# Shaping a nanobody against Zeta toxin, step by step

A negatively charged glutamate stands on one of the strands of Zeta toxin from Bacteroidota, in a site otherwise rich in aliphatic and aromatic side chains. This is the surface faced by our binder, a nanobody of 121 residues.

Target sequence, possibly a single domain of the protein: MLVFWLNSEELAISRVETRVKEGGHHIPEDVIRRRYKSGLKNFFNLYLAKVDNWLFVNNSGDTYEIIAEGALKEETISNVEQWEDLKRNYYGN

Starting nanobody: QVQLQESGGGLVQAGGSLRLSCTYSGQISNIYSMGWFRQAPGKERETVATIRMLSGLTQYADAVKGRFTISRDNAKDTVYLEMNSLKPEDTAVYYCASLLVGHLRTGYYNWGQGTQVTVSS

The predicted pose of the binder on its target:
């Protein structure tokens, strides 16, 4: 399972606006914010325990940054600060 | 972009050892995994060993398991292939390769130029 994460709801809204200008369907801002939150909650509370292999990537900047990887039921964390923030905000909530 | 530079190939007698090195540079935070691949004349390129850059998880081809070891030195930005108990069947051009995060969907590797390993009987 490959997760490309945007580090804010505002960035997620901006990325959708760009896609709409390129011919995509309009999505209301409140829908984008809800899907952003529920997607992260589902990953942490549902998928993290169920998938054997996953990669969590920060896609907010000009380059990709690997945040964490799960393999063989072990987690390996590259960016501890961002990972702990994500868990605090979305795990168990 | 990631640049790869192999070294350490050569001629060795059967039962001997070699250590291949691959130095990587550029946007190295984007590397998901590194690997060694080989191609003998008239054969397709095959996976020898891989290492995931974050977890350190390794995988080996059955033909080299127990004889070859892939490792990395993050301080030197280098991946190694320690080759022991070499056989004539190990004769090939050995390639270092990187799989970037941005290429995970396509499976497109970034390849080095290769280094020749020749094992004489």
């Amino acid at each position: 399972m490959l997760v490309f994460w945007l580090n804010s709801e505002e960035l997620a809204i901006s990325r959708v606006e760009t896609r709409v200008k390129e011919g995509g369907h309009h999505i209301p801002e409140d829908v984008i914010r809800r899907r952003y939150k529920s997607g992260l909650k589902n990953f942490f509370n549902l998928y993290l325990a169920k998938v054997d292999n996953w990669l969590f990537v920060n896609n907010s900047g000009d380059t990709y940054e690997i945040i964490a990887e799960g393999a063989l039921k072990e987690e390996t964390i590259s960016n501890v600060e961002q990972w702990e923030d994500l868990k605090r905000n979305y795990y168990g909530n | 972009q990631v640049q790869l530079q192999e070294s350490g190939g050569g001629l060795v007698q059967a039962g001997g050892s070699l250590r291949l090195s691959c130095t990587y540079s550029g946007q190295i935070s984007n590397i998901y995994s590194m690997g060694w691949f080989r191609q003998a004349p008239g054969k397709e390129r095959e996976t020898v060993a891989t290492i995931r850059m974050l977890s350190g998880l390794t995988q080996y081809a059955d033909a080299v398991k127990g004889r070859f070891t892939i490792s990395r030195d993050n301080a030197k930005d280098t991946v190694y292939l320690e080759m022991n108990s070499l056989k004539p069947e190990d004769t090939a051009v050995y390639y270092c390769a990187s799989l970037l995060v941005g290429h995970l969907r396509t499976g497109y590797y970034n390849w080095g130029q290769g280094t020749q390993v020749t094992v004489s009987s």

The glutamate is target E69. Nearby, F4, L55, V57, I66 and T76 lie in the target's strands, and Y64 and L72 in its loops. Numbering runs sequentially along each chain, without an antibody scheme.

All structures and binding effects described here come from prediction, and none from laboratory measurement. At each step, a script mutates the nanobody and the variant is compared with the current lead, the best design so far. Every mutation is in one of the binder's three recognition loops, CDR1 to CDR3.

## Step 1: Y32N and R105Y

Binder Y32 in CDR1 rests against target L55, while R105 in CDR3 only grazes target F4. The predicted effect of mutating both is strongly negative, and the variant has no reliable placement on the target. A small, polar asparagine may be a poor partner for leucine, but the new tyrosine could also be responsible.

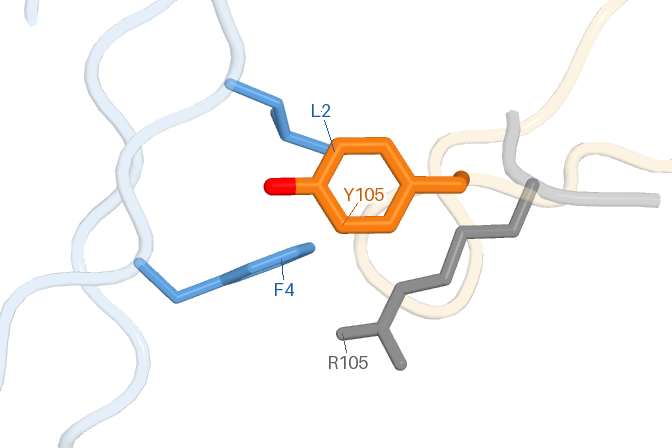
R105Y near target L2 and F4, with the variant overlaid on the earlier pose, the old side chain gray, the new one orange and target residues blue. Throughout, dashed lines are the polar contacts of just the one model drawn; the discussion ignores those that don't recur across predictions.

## Step 2: S55T and V101M

In CDR2, binder S55 hydrogen-bonds to target E69 through its backbone and side chain. In CDR3, V101 nestles among target F4, V57, Y64 and I66. Computed binding goes down sharply with this pair, and no dependable pose emerges. Threonine adds a branch and methionine adds length, so either might crowd its surroundings.

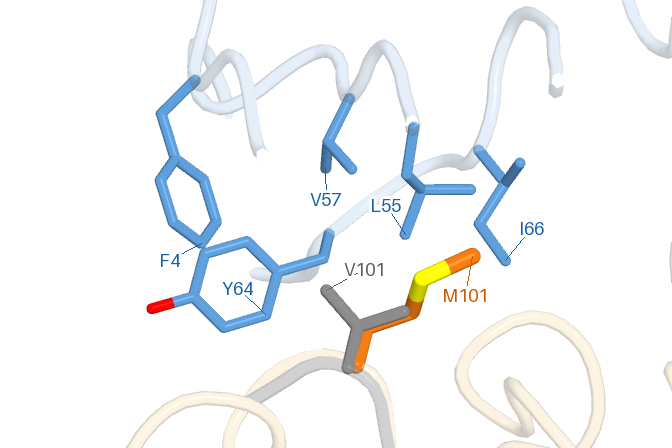
V101M overlaid on the earlier pose, with target F4, L55, V57, Y64 and I66.

## Step 3: S55N and L104Q

The serine bonded to target E69 now becomes asparagine, and CDR3's L104, which lies against target L2, becomes glutamine. The variant is a much poorer predicted binder, with an uncertain position. Asparagine can donate hydrogen bonds, though with a different reach from serine, and glutamine makes a greasy contact polar. Their effects cannot be separated.

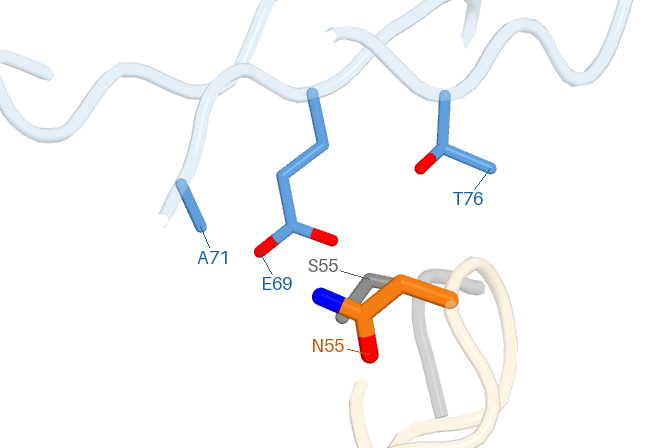
S55N with target E69, A71 and T76.

## Step 4: S55N and G102F

The same change beside target E69 is paired with one at CDR3's G102, which just brushes target Y64. This combination comes out behind in the prediction and lacks a trustworthy pose. S55N is common to both setbacks, which casts suspicion on it, although a bulky ring in place of glycine could also disturb the loop.

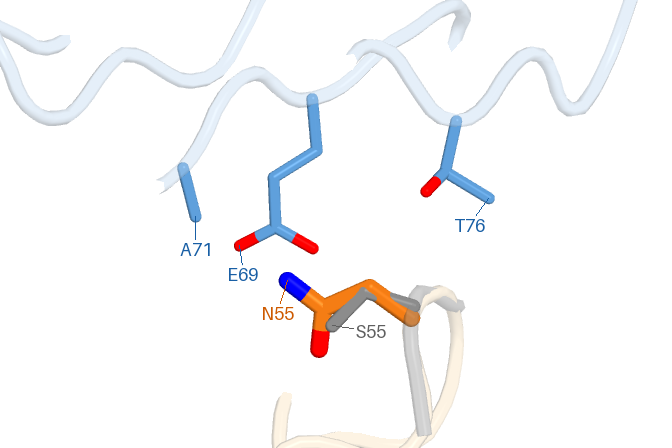
S55N beside target E69, A71 and T76.

## Step 5: N30R and Y32F

Both mutations fall in CDR1, where N30 hydrogen-bonds to the backbone of target Y64 and Y32 meets target L55. Together they are expected to hurt, and the model cannot place the variant with confidence. Arginine may be too long to preserve the bond to the backbone, or the tyrosine's hydroxyl may matter.

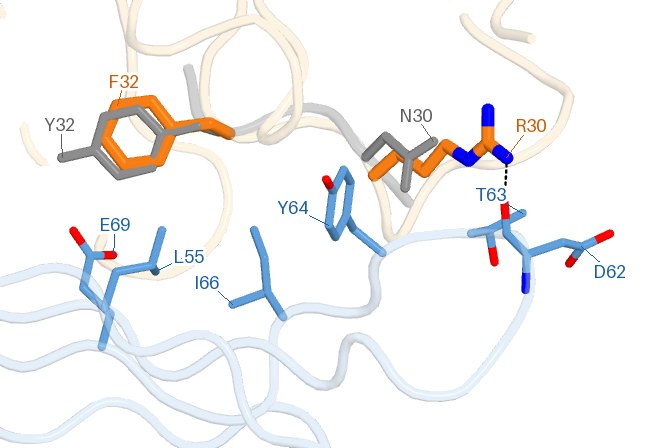
N30R and Y32F with target L55, T63, Y64 and I66.

## Step 6: L54T and V101W

Binder L54 in CDR2 lies across target A68, E69, T76 and S78, and V101 occupies the hydrophobic patch around target F4 and Y64. The variant falls far behind in the prediction, with no settled pose. Tryptophan may be too large for the patch, while threonine gives up some of leucine's nonpolar surface.

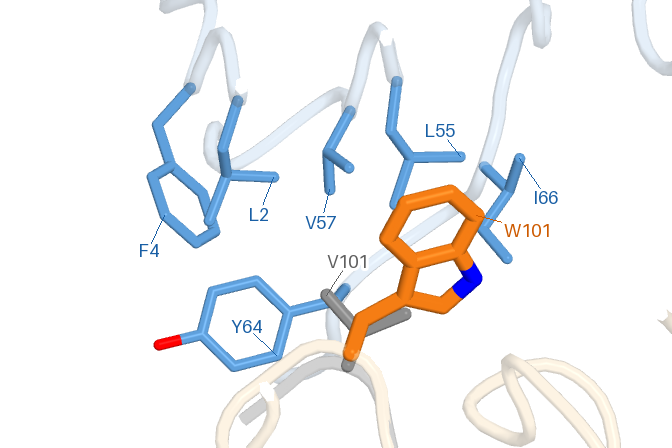
V101W superimposed on the earlier pose, with target L2, F4, L55, V57, Y64 and I66.

## Step 7: L54S and V101W

Tryptophan again replaces the valine in the hydrophobic patch, and the leucine over target E69 and T76 shrinks to serine. Computed binding drops steeply, and the placement is again unreliable. The shared tryptophan is a plausible cause, but both variants also make binder position 54 polar.

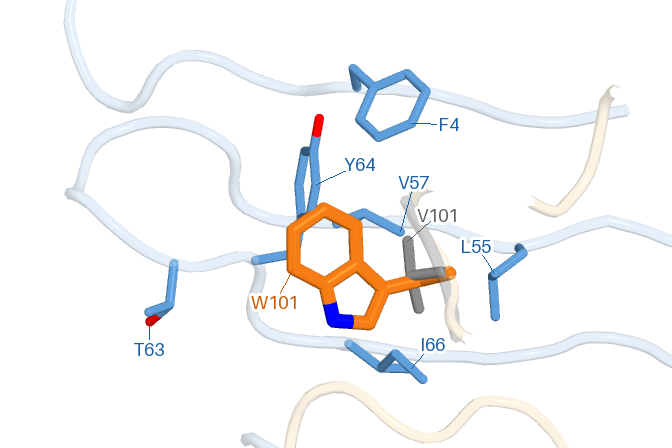
V101W superimposed on the earlier pose, with target F4, L55, V57, T63, Y64 and I66.

## Step 8: Y32L

This single mutation puts leucine in place of the tyrosine touching target L55. The predicted effect is negative, and no convincing pose is found. Two leucines are chemically compatible, so hydrophobicity alone seems insufficient. Tyrosine's reach, flat ring or hydroxyl may be what suits this position.

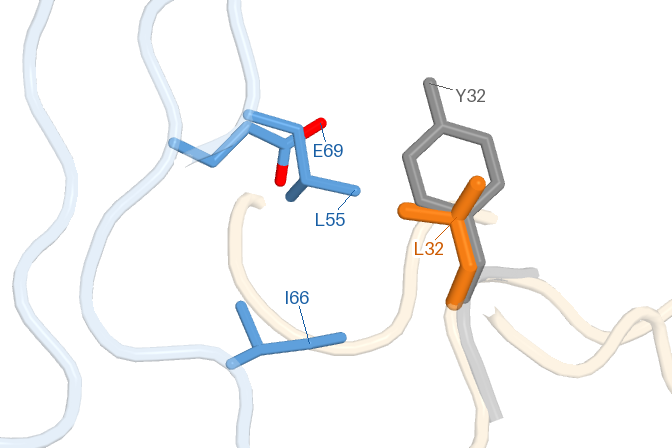
Y32L with target L55, I66 and E69.

## Step 9: R52L

Binder R52 in CDR2 forms a salt bridge with target E69. Changing it to leucine is expected to hurt badly, leaving the nanobody without a clear docking position. Leucine offers neither positive charge nor side-chain hydrogen bonds to the glutamate. Since nothing else changes, this is good evidence that the predicted interface depends on the arginine.

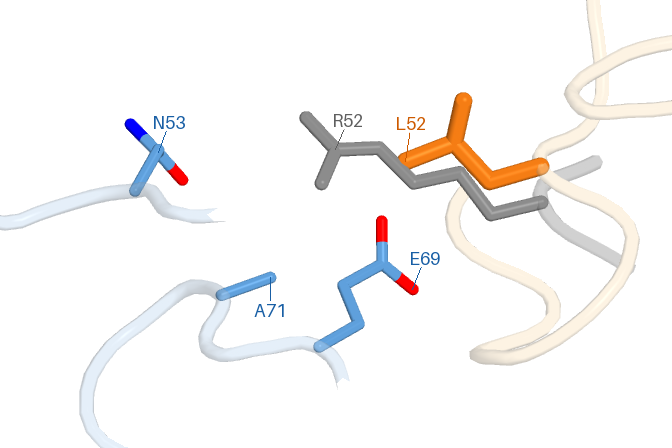
R52L with target N53, E69 and A71.

## Step 10: L54F and H103Y

Binder L54, lying over target A68, E69, T76 and S78, becomes phenylalanine. H103 in CDR3, which has no consistent target contact, becomes tyrosine. The result is a poorer predicted binder whose pose is in doubt. The ring at 54 may be too bulky, though H103Y could act indirectly through loop shape.

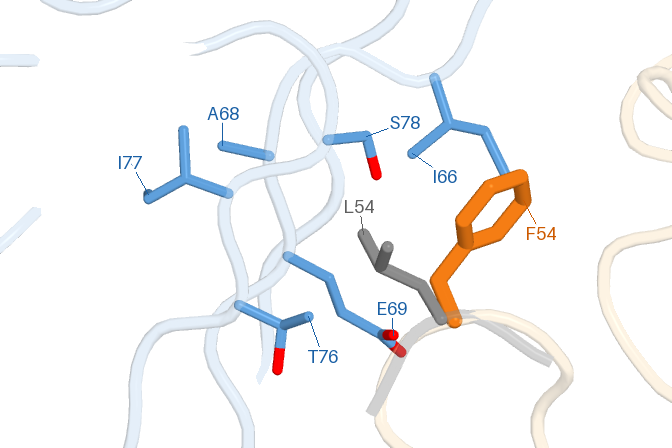
L54F with target I66, A68, E69, T76 and S78.

## Step 11: S55Y

Here the serine that hydrogen-bonds to target E69 is mutated alone. Computed binding goes down, and the variant finds no secure placement. Tyrosine keeps a hydroxyl but holds it much farther from the backbone. The position probably needs a donor at serine's short reach, which would also fit the asparagine variants.

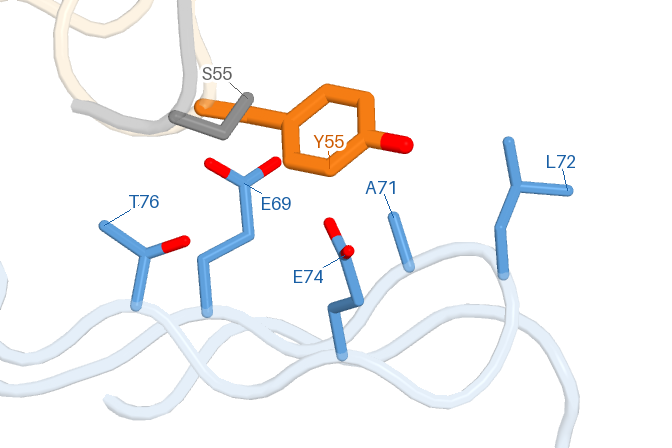
S55Y with target E69, A71, L72, E74 and T76.

## Step 12: R105K

Lysine replaces the CDR3 arginine that skims target F4. Predicted binding is essentially unchanged, so the starting design remains the current lead. The lysine keeps the positive charge and makes no lasting contact with the target, suggesting that the glancing touch on F4 contributes little.

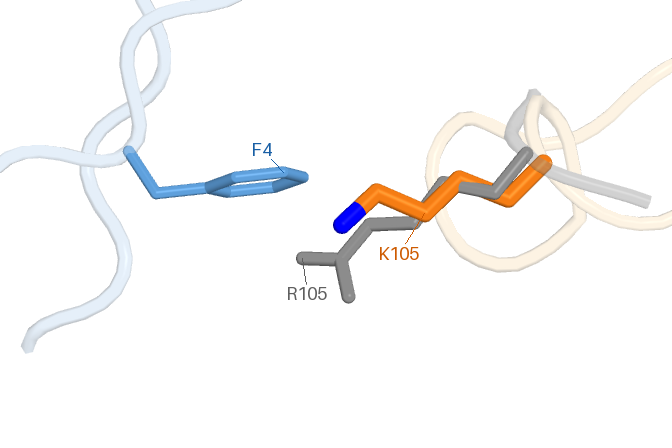
R105K near target F4.

## Step 13: L54V and L57I

Two CDR2 leucines become branched closer to the backbone: L54, over target A68, E69, T76 and S78, and L57, against target L72. The pair comes out ahead in the prediction, and both mutations are carried forward in the current lead.

Binder V54 retains target E69 and T76, leaves A68 and S78, and picks up I66, while I57 stays on target L72. Elsewhere, binder S55 now also presses against E69, and S29 gains a hydrogen bond to the backbone of target Y64. A compact, nonpolar residue at 54 may let the loop sit closer, but neither mutation can be credited alone.

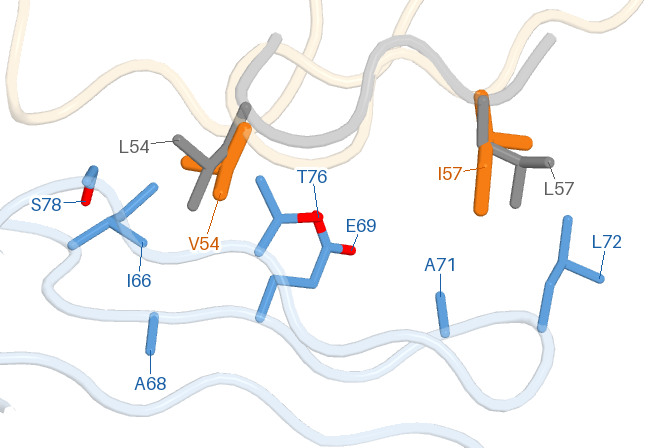
L54V and L57I with target I66, A68, E69, L72, T76 and S78.

## Step 14: V101Y

The valine surrounded by target F4, V57, Y64 and I66 now changes by itself. This variant is a far poorer predicted binder than the current lead and has no credible pose. Aromatic neighbors might seem to invite another ring, but there is probably too little room. The methionine and tryptophan variants fit that reading, although they carried other mutations.

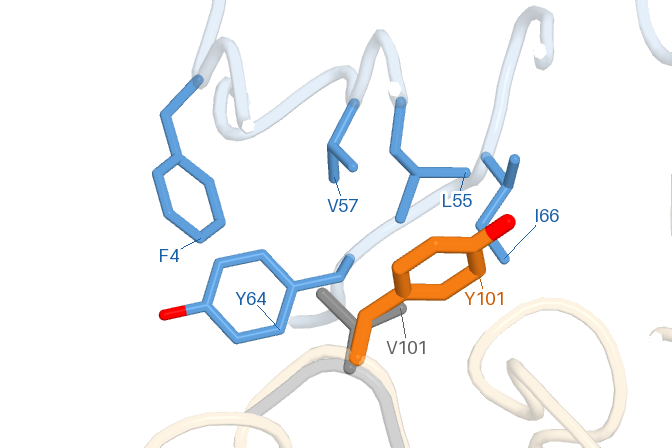
V101Y laid over the earlier pose, with target F4, L55, V57, Y64 and I66.

## Step 15: G102P

Proline replaces the CDR3 glycine that lightly touches target Y64. The predicted effect is about neutral, and the mutation is not kept. The proline ring does settle against Y64, but an added contact need not be a net gain. The contacts do not reveal what, if anything, offsets it.

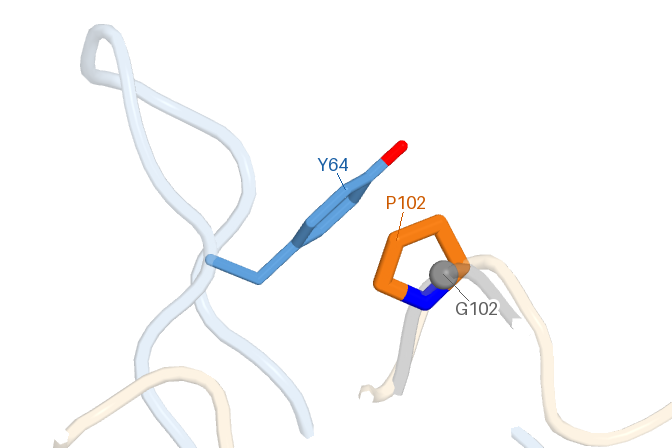
G102P beside target Y64.

## Step 16: Y32R

Arginine takes the place of the CDR1 tyrosine resting on target L55. The predicted effect is large and negative, with no well-defined pose. A charged group is probably unwelcome against leucine. Along with the asparagine, phenylalanine and leucine variants, this suggests that tyrosine's particular shape and chemistry are hard to replace.

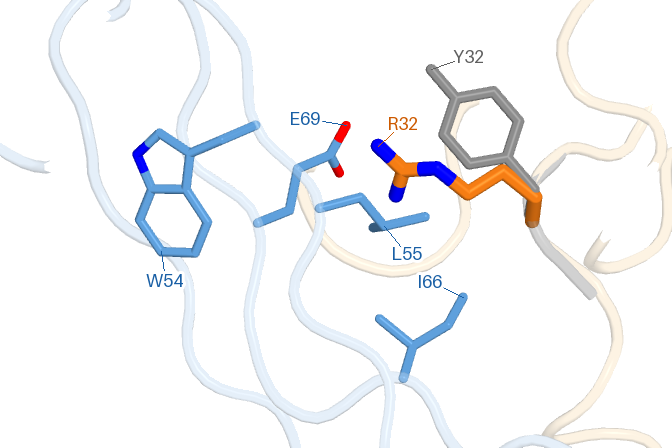
Y32R laid over the earlier pose, with target W54, L55, I66 and E69.

## Step 17: N30S

In the current lead, binder N30 hydrogen-bonds to the backbone of target Y64 and also leans on that residue. Shortening it to serine is expected to help, and N30S joins the current lead.

S30 keeps the hydrogen bond but no longer packs against Y64, and neighboring S29 loses its own bond to the Y64 backbone. These losses do not explain the gain. Perhaps the shorter side chain makes the remaining bond with less strain.

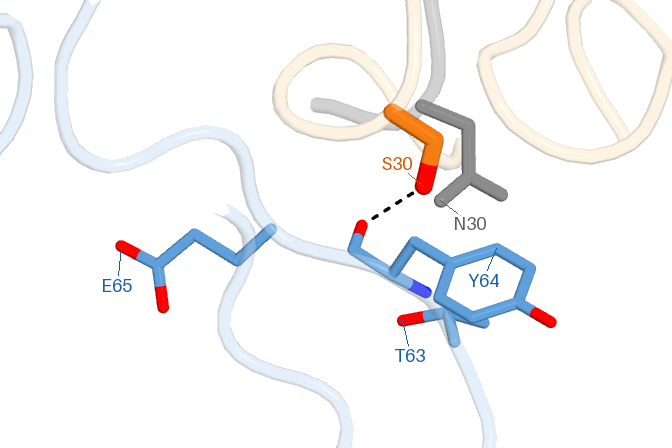
N30S with target T63, Y64 and E65.

## Step 18: R52F and S55G

Both residues engage target E69, R52 through its salt bridge and S55 through hydrogen bonds and close packing. Computed binding falls a long way, and the pose becomes uncertain. Neither replacement has a side chain able to bond with the carboxylate. That is the likely reason, consistent with the single mutations at both positions.

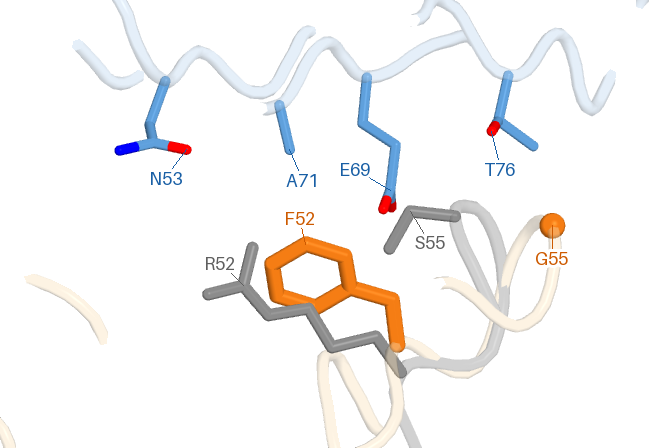
R52F and S55G with target N53, E69, A71 and T76.

## Step 19: S29D

Binder S29 in CDR1 sits against target E65 and shares a backbone-to-backbone hydrogen bond with target I66. With aspartate, the variant comes out about level in the prediction, so the current lead stands. Both contacts persist, although a negative charge now lies near E65. The position may be tolerant because its bond to I66 needs no particular side chain.

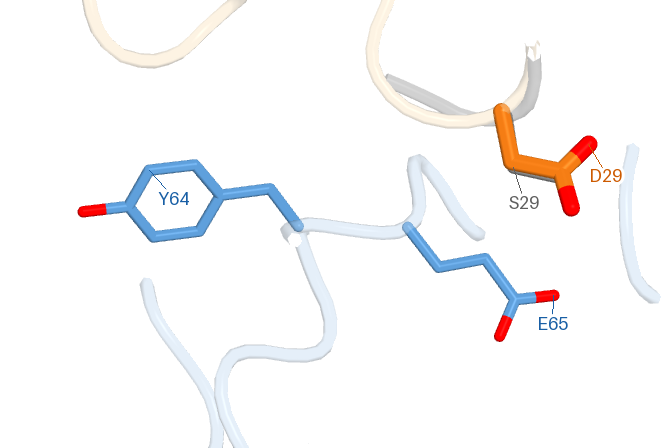
S29D with target Y64 and E65.

## What this target wants from a binder

The best design carries N30S, L54V and L57I. It is a far better predicted binder than the starting nanobody, though its modelled interface has only moderate confidence.

Final sequence: QVQLQESGGGLVQAGGSLRLSCTYSGQISSIYSMGWFRQAPGKERETVATIRMVSGITQYADAVKGRFTISRDNAKDTVYLEMNSLKPEDTAVYYCASLLVGHLRTGYYNWGQGTQVTVSS

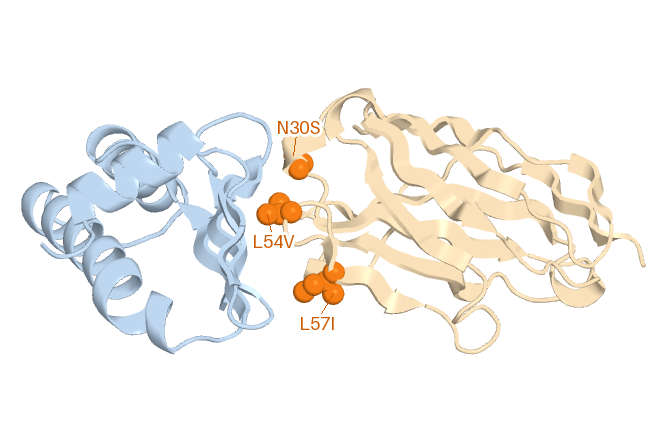
The whole final complex, with the target pale blue, the binder pale orange and side chains that differ from the start as orange spheres.

Around target E69, the predictions favor a positive charge and a short hydrogen-bond donor, supplied by binder R52 and S55. Beside them, they favor the aliphatic pair of V54, on target I66, E69 and T76, and I57, on target L72.

For the hydrophobic patch of target F4, V57, Y64 and I66, they favor a compact valine at binder position 101. Against target L55, they prefer tyrosine at 32.

Along the target's stretch from T63 to I66, they favor a small polar residue at binder position 30 that bonds to the Y64 backbone. Binder Q27 rests on T63, and S29 pairs with the I66 backbone. Positions 29, 102 and 105 each tolerate a substitution without predicted benefit.

The predictions argue against removing the partners of target E69, enlarging the side chains at binder positions 55 and 101, or replacing Y32. What they favor here is modest trimming and reshaping of side chains around contacts that are already in place.